# Fitting a helical minibinder to mTOR

A tryptophan sits on a helix at this site, offering the broadest ring system a protein side chain can carry. It belongs to isoform 2 of the serine/threonine-protein kinase mTOR, and we will look at it through variants of a 63-residue, three-helix minibinder. All the structures and binding effects were computed rather than measured.

Here is the target: MLGTGPAVATASAATSSNVSVLQQFASGLKSRNEETRAKAAKELQHYVTMELREMSQEESTRFYDQLNHHIFELVSSSDANERKGGILAIASLIGVEGGNSTRIGRFANYLRNLLPSSDPVVMEMASKAIGRLAMAGDTFTAEYVEFEVKRALEWLGADRNEGRRHAAVLVLRELAISVPTFFFQQVQPFFDNIFVAVWDPKQAIREGAVAALRACLILTTQREPKEMQKPQWYRVRDGSTQPLAKHFGLESCSWP

And here is the starting binder: SIERNANLRRTIINLLILVLSEDKTEEQKEEIEQTKKDMKEVYGDSDLYKKHASVTEAIEKIR

Backbone model:
Amino acid sequence: MLGTGPAVATASAATSSNVSVLQQFASGLKSRNEETRAKAAKELQHYVTMELREMSQEESTRFYDQLNHHIFELVSSSDANERKGGILAIASLIGVEGGNSTRIGRFANYLRNLLPSSDPVVMEMASKAIGRLAMAGDTFTAEYVEFEVKRALEWLGADRNEGRRHAAVLVLRELAISVPTFFFQQVQPFFDNIFVAVWDPKQAIREGAVAALRACLILTTQREPKEMQKPQWYRVRDGSTQPLAKHFGLESCSWP
Amino acid sequence: SIERNANLRRTIINLLILVLSEDKTEEQKEEIEQTKKDMKEVYGDSDLYKKHASVTEAIEKIR
Repeated sequence: MLGTGPAVATASAATSSNVSVLQQFASGLKSRNEETRAKAAKELQHYVTMELREMSQEESTRFYDQLNHHIFELVSSSDANERKGGILAIASLIGVEGGNSTRIGRFANYLRNLLPSSDPVVMEMASKAIGRLAMAGDTFTAEYVEFEVKRALEWLGADRNEGRRHAAVLVLRELAISVPTFFFQQVQPFFDNIFVAVWDPKQAIREGAVAALRACLILTTQREPKEMQKPQWYRVRDGSTQPLAKHFGLESCSWP
Repeated sequence: SIERNANLRRTIINLLILVLSEDKTEEQKEEIEQTKKDMKEVYGDSDLYKKHASVTEAIEKIR
């Protein structure tokens, strides 16, 4: 082990330098050690933010194409650690790319394919990354949220696929937390379908359903004026009080 | 009957907000039980009520 260390690649060999840097990020993202994966993702984000801004459009595009190859291999791996590394890489890139809808759509597809994982940590990380992806969106966030909510609600009905049912309640929770305004545009189908999960035979799915309900309902109470946040006890016989359900727009819905 | 179902939905949502609250006061606990009784009395013949009658109790068992 001698002197200068492994980080002496020069900028004048940009193509060779980018391949070496990507291989270093990929190696860290494959690590069995959670902190090593997180550090690699952080370093990748820093590189993209600082180094790619000074490169030509052509060089930047080529770097992202090669990076996408590595991310695809990570998220497709049979090794859960590599899948976790892929999710971290996606999450680290979401915040730095504003406006590139093609890459955002690709990442959405990768995360969705990871959702029904046998590893519950992969499920949690993919679900949280979907929430971050929704937060980073701009003109198409409403369409993305509508699509993911509809898919999650369909997955709640997967009688023989507990992975899909579990992923469904996790995604609904994360979207309610991350993008409540866009999530509430889907609140009618959410309430139409979520209560089946409260009776799911699997405890984790029942707990996830409650967590999704809590996220939806508690964010509503935080958004109300203080006087309206007081418990407005609601006489069921005549509906004379003004309950928080008005905020949900449930008055017109065909609740099953 | 559309307005009646909307009122019931609002009541169910407000009940869930109380049920899911942390650190409930005794007043809130009493209000939960009174609302369950009133919902059964007023809406007990409703298909919507029958479908959701035990939802809050199921949720209470989870927490």

That tryptophan is the target's W199. At the start, the binder's third helix lay across it and neighboring F195 and V198. The first helix reached the target's F191, L217 and W255, and the second met W233. Throughout, positions up to 63 are the binder's, and higher numbers are the target's. Each design was compared with the baseline, the best design up to that point.

## 1. N7R and I59L

N7, on the first helix, had no lasting partner, while I59, on the third, rested against the target's V198 and V210. With N7R and I59L, the binder was expected to bind far less tightly. No reliable complex emerged. Leucine's different branching may have fitted the valines poorly, but the arginine could also have been responsible.

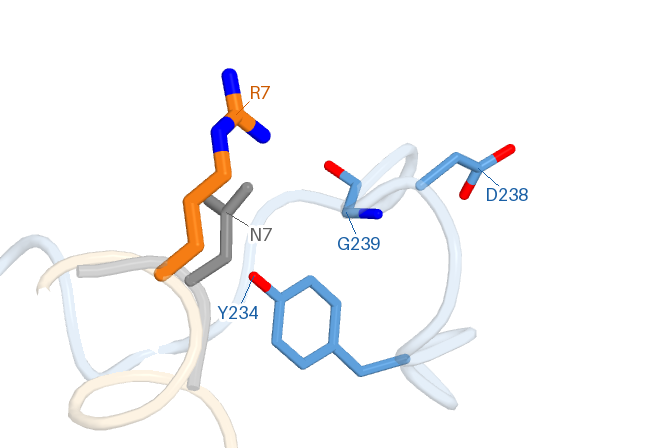
N7R overlaid on the earlier pose, with the old side chain gray, the new one orange, and target Y234, D238 and G239 blue. Each close-up shows one of several predicted models, with close polar atoms joined by dashes; the text counts only contacts that most of the models share.

## 2. A6G, L16E and L18F

On the first helix, A6 grazed the target's E251, L16 lay against F195, and L18 met W233. When A6G, L16E and L18F were tried, modelled binding dropped sharply. The binder could not be placed with confidence. A carboxylate against a phenylalanine is a natural suspect, although glycine can loosen a helix and the larger F18 might have crowded W233.

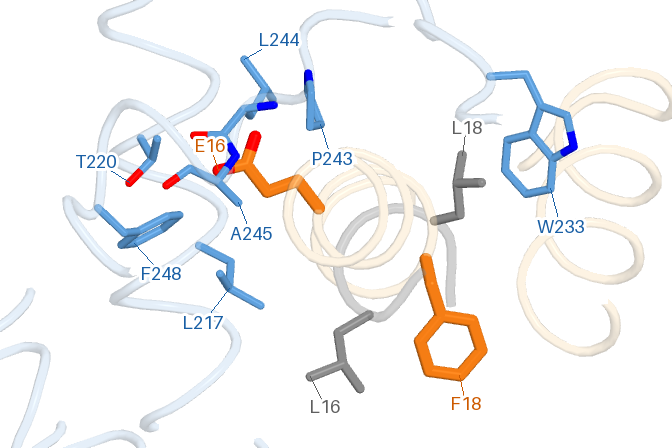
L16E and L18F overlaid on the earlier pose, near target L217, W233, L244 and F248.

## 3. I32F and I62K

I32, on the second helix, made no regular contact with the target. I62, on the third, nestled against R206, E207 and V210. As a result of I32F and I62K, predicted affinity decreased greatly, and the bound arrangement became uncertain. Charged residues have hydrocarbon stems, which isoleucine may have suited better than lysine. Alternatively, F32 may have disturbed the binder's fold.

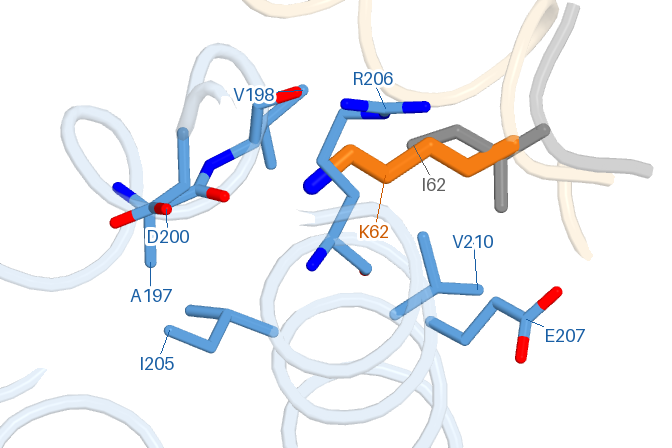
I62K overlaid on the earlier pose, among target V198, R206, E207 and V210.

## 4. L48V, I59Y and R63E

Along the third helix, L48 touched the target's W255 and I59 touched V198 and V210, while terminal R63 had no steady partner. The computed effect of L48V, I59Y and R63E on binding was strongly detrimental, with no trustworthy structure to inspect. Both designs that altered I59 fared badly, suggesting a preference for isoleucine's shape, though neither changed it alone.

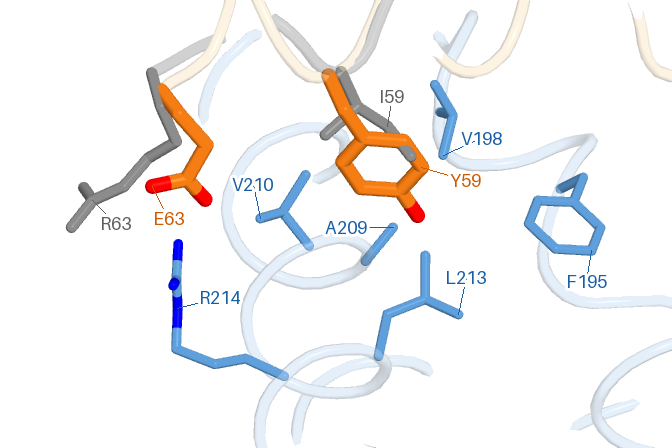
I59Y and R63E overlaid on the earlier pose, near target V198, V210, L213 and R214.

## 5. D38Y

D38, on the second helix, only brushed the target's R237. With D38Y, the binder was expected to bind far more tightly, and this design became the baseline. Yet the tyrosine found no consistent partner. Elsewhere, the binder's R9 picked up L250. The contacts do not explain so large a gain, so the benefit may have been indirect.

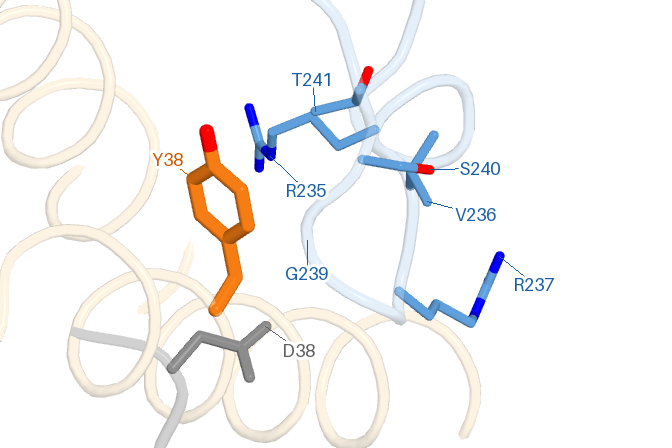
D38Y with target R235, V236 and R237.

## 6. I13T and Q28H

I13, on the first helix, sat among the target's F191, L217 and W255, whereas Q28, on the second, had no lasting contact. I13T and Q28H were tried, and predicted binding dropped. T13 met A245 and L250 instead, and the binder's R9 lost its packing against L250 and W255. Y38 reached V236, but R63 approached the like-charged R214. A smaller, polar threonine plausibly served the oily patch less well, although H28 cannot be excluded.

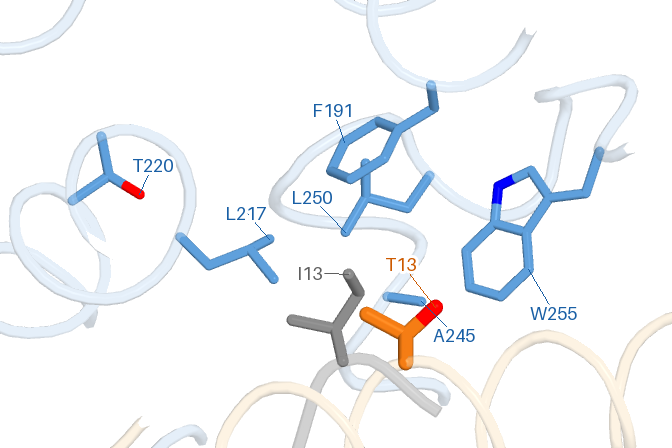
I13T with target F191, L217, A245, L250 and W255.

## 7. R9S

R9, on the first helix, lay along the target's L250, C253 and W255 and hydrogen-bonded to the backbone of C253. After R9S, predicted affinity roughly held, and the baseline stayed. The serine touched L250 and hydrogen-bonded to its backbone. The binder shifted, with I12 and I13 leaving W255 while I12 and L48 found L250. The new contacts apparently offset the losses.

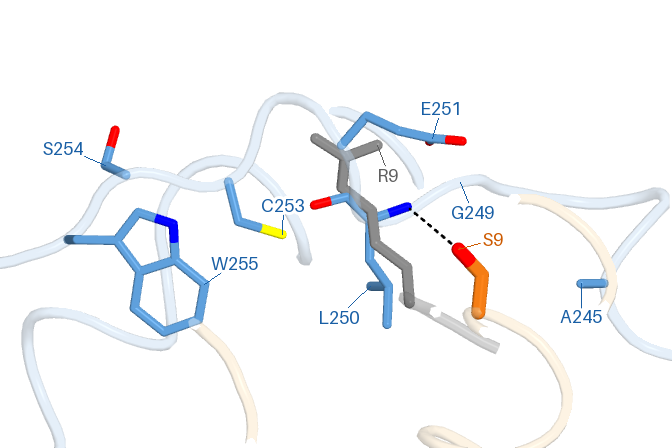
R9S with target L250, C253 and W255.

## 8. A6F and N14S

Also on the first helix, A6 rested on the target's E251 and N14 skimmed L244. The modelled effect of A6F and N14S on binding was detrimental. F6 spread over A245, L250 and E251, S14 met P231, and the binder's R10 gained a hydrogen bond to Q232. None of that accounts for the loss, and it warns us against judging a design by added contacts.

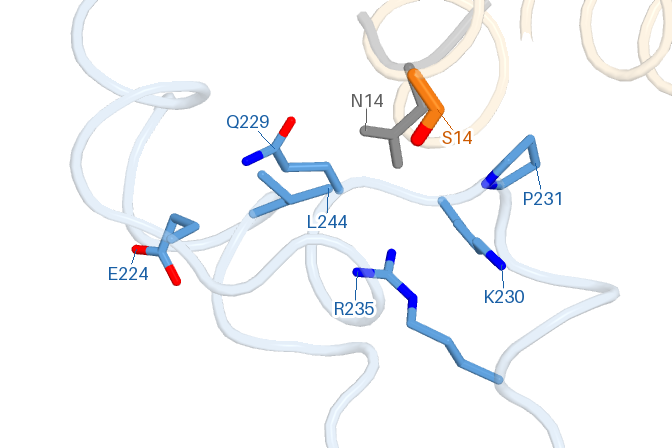
N14S with target K230, P231 and L244.

## 9. R9S and I12F

Here R9S returned, paired with I12F one helical turn away. In the baseline, R9 still engaged the target's L250, C253 and W255, and I12 leaned on W255. With both replacements, the binder was expected to bind more tightly, and both were carried forward.

In a shifted pose, S9 touched A245 and L250, while F12 reached F195 as well as W255. The binder's V55 gained W255 as I13 lost it. Because R9S alone had been neutral, the phenylalanine probably supplied the gain, perhaps by fitting its ring against the target's aromatics. The serine may still have helped make room.

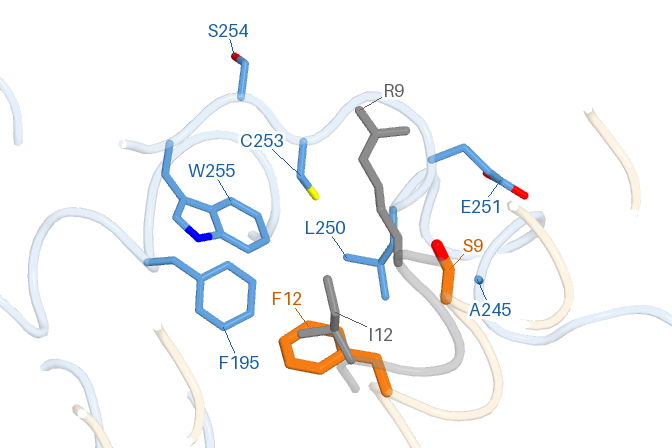
R9S and I12F with target F195, A245, L250 and W255.

## 10. L48E

By now L48, on the third helix, only grazed the target's L250 and E251. When L48E was tried, modelled binding held about steady, and the leucine was kept. The glutamate had no stable partner, and the binder moved, losing contacts with L250, L217 and W255. Position 48 seemed peripheral enough to leave a charge in water.

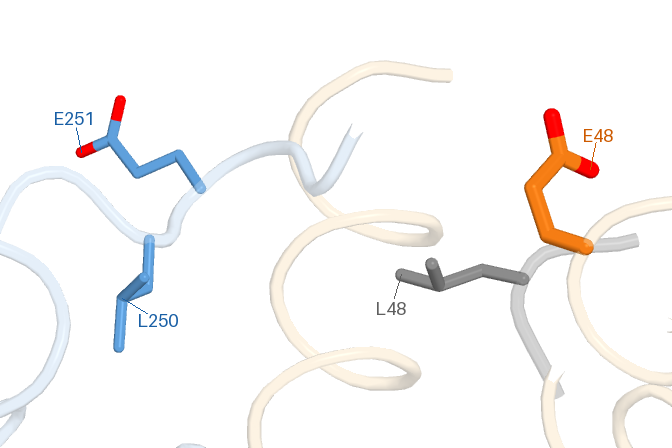
L48E with target L250 and E251.

## 11. L16F, Q34K and A58T

This design altered every helix. L16 pressed against the target's F195 and L217, Q34 brushed Y234, and A58 sat on W199. As a result of L16F, Q34K and A58T, computed affinity decreased steeply. No dependable pose was found. Extra bulk at 16 or 58 could have spoiled a close fit, and threonine suits helices less well than alanine, but the causes cannot be separated.

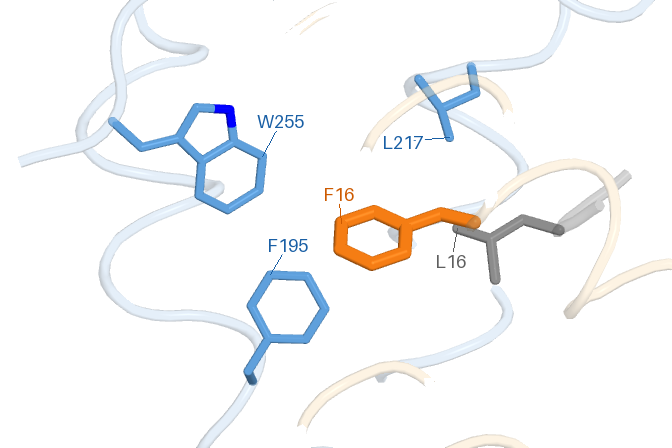
L16F with target F195, L217 and W255.

## 12. N7D, K51I and S54G

These residues made only glancing contacts: N7 with the target's V236 and, on the third helix, K51 with C253 through P256 and S54 with W199. The predicted effect of N7D, K51I and S54G on binding was essentially neutral, so none was kept. The pose shifted and the binder's I59 gained V210, but D7 had no regular partner. I51 and G54 merely skimmed W199, probably covering too little of it to matter.

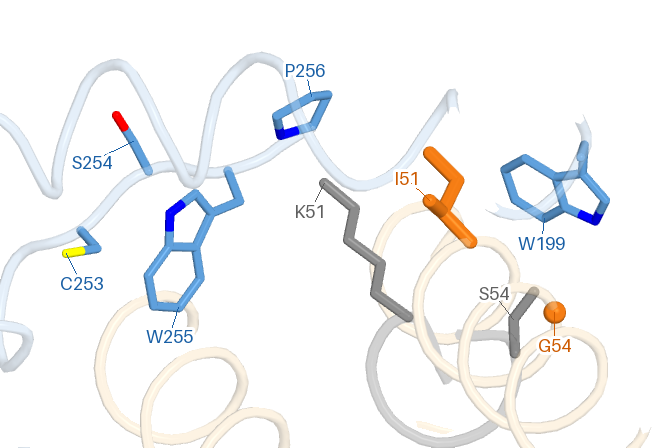
K51I and S54G with target W199, C253, S254, W255 and P256.

## 13. E30K, K51Y and R63I

K51 again started at the fringe of the target's C253 through P256. Neither E30, on the second helix, nor R63 had a steady contact. With E30K, K51Y and R63I, the binder was expected to bind more tightly, and all three entered the baseline.

Y51 settled against W199, I63 lightly touched V210 and R214, and K30 remained unengaged. As the binder moved, A58 gained V198, while contacts with L250, L217 and W255 were lost. Tyrosine's broad ring may have covered the tryptophan better than lysine or isoleucine had, though the gain belongs to the three replacements together.

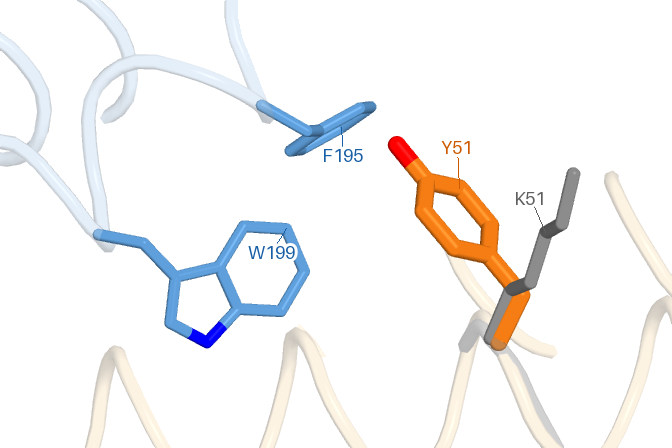
K51Y with target F195 and W199, the old binder overlaid on the new pose.

## 14. N14D, H52Y and V55I

N14 grazed the target's L244 and A245. On the third helix, H52 had no lasting partner and V55 lay against F195 and W199. When N14D, H52Y and V55I were tried, predicted binding held roughly level, and the baseline stood. Despite a shift in pose, I55 kept the same aromatic partners, while D14 just reached A245 and Y52 brushed W255. Preserving the hydrophobic contact at 55 may explain why so little changed.

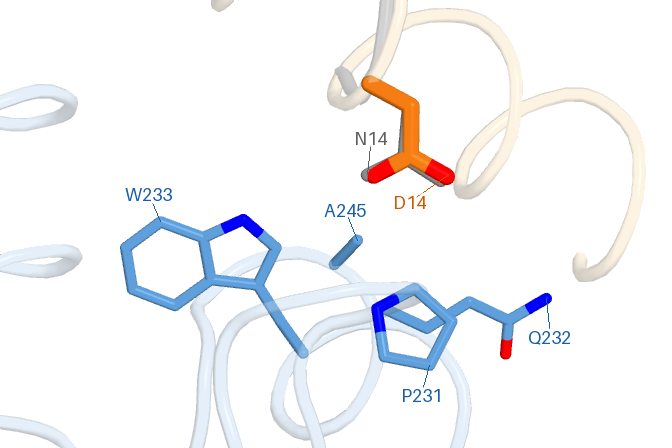
N14D with target P231, Q232, W233 and A245, the old binder overlaid on the new pose.

## 15. N7L

N7 had no consistent contact with the target in this baseline. After N7L, computed affinity was about unchanged, and the asparagine stayed. The leucine found no partner either, presumably because this position lay outside the packed interface.

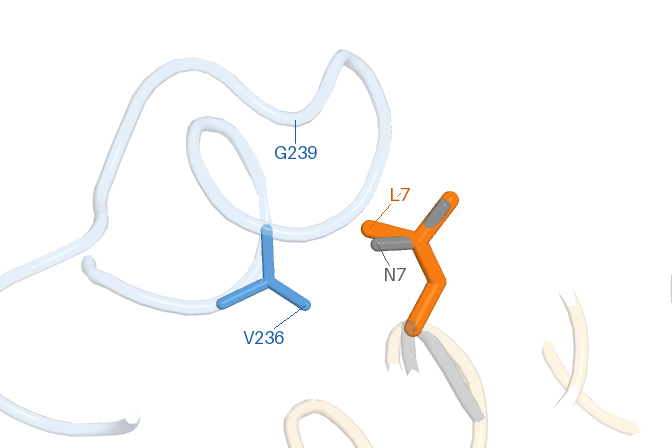
N7L with target V236 and G239, the old binder overlaid on the new pose.

## What this target wants from a binder

The best overall was design 13, which carried R9S, I12F, E30K, D38Y, K51Y and R63I. It was predicted to bind far better than the start, through a confidently modelled interface.

Here is its sequence: SIERNANLSRTFINLLILVLSEDKTEEQKKEIEQTKKYMKEVYGDSDLYKYHASVTEAIEKII

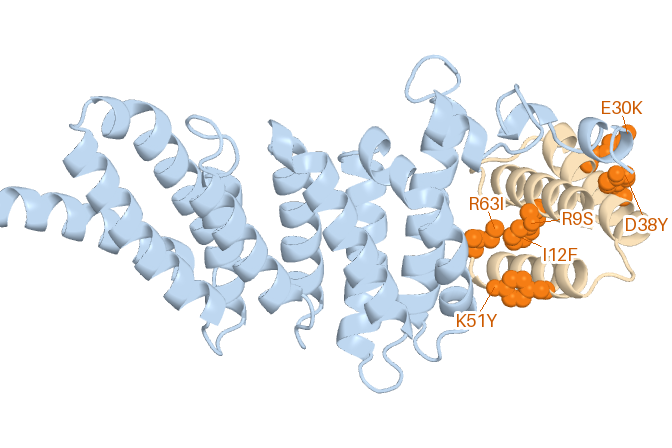
The whole final complex, with the target pale blue, the binder pale orange, and side chains that differ from the start as orange spheres.

The predictions favor a hydrophobic face built from the binder's first and third helices. On the first, aromatic F12 and aliphatic L16 covered the target's F195, I13 met F191, and I17 met L217 and L244. L20 lay against L213 and R214, with a backbone hydrogen bond to the latter.

On the third, they favor surrounding the target's W199 with an aromatic ring at 51, a branched hydrophobe at 55 and a small alanine at 58. Isoleucines at 59 and 62 extended that face over V198, with I62 also reaching R206, E207 and V210. Tyrosine at 38 was strongly favored for reasons the contacts left open, while positions 7, 9 and 48 each tolerated a single replacement.

The predictions argue against polar or charged side chains at 13, 16 and 62, and against added bulk or altered branching at 16, 58 and 59. Those warnings remain inferences, since each came from a design with several replacements. The safest reading is to keep those closely fitted nonpolar residues and put aromatic rings at 12 and 51, within reach of the target's F195 and W199.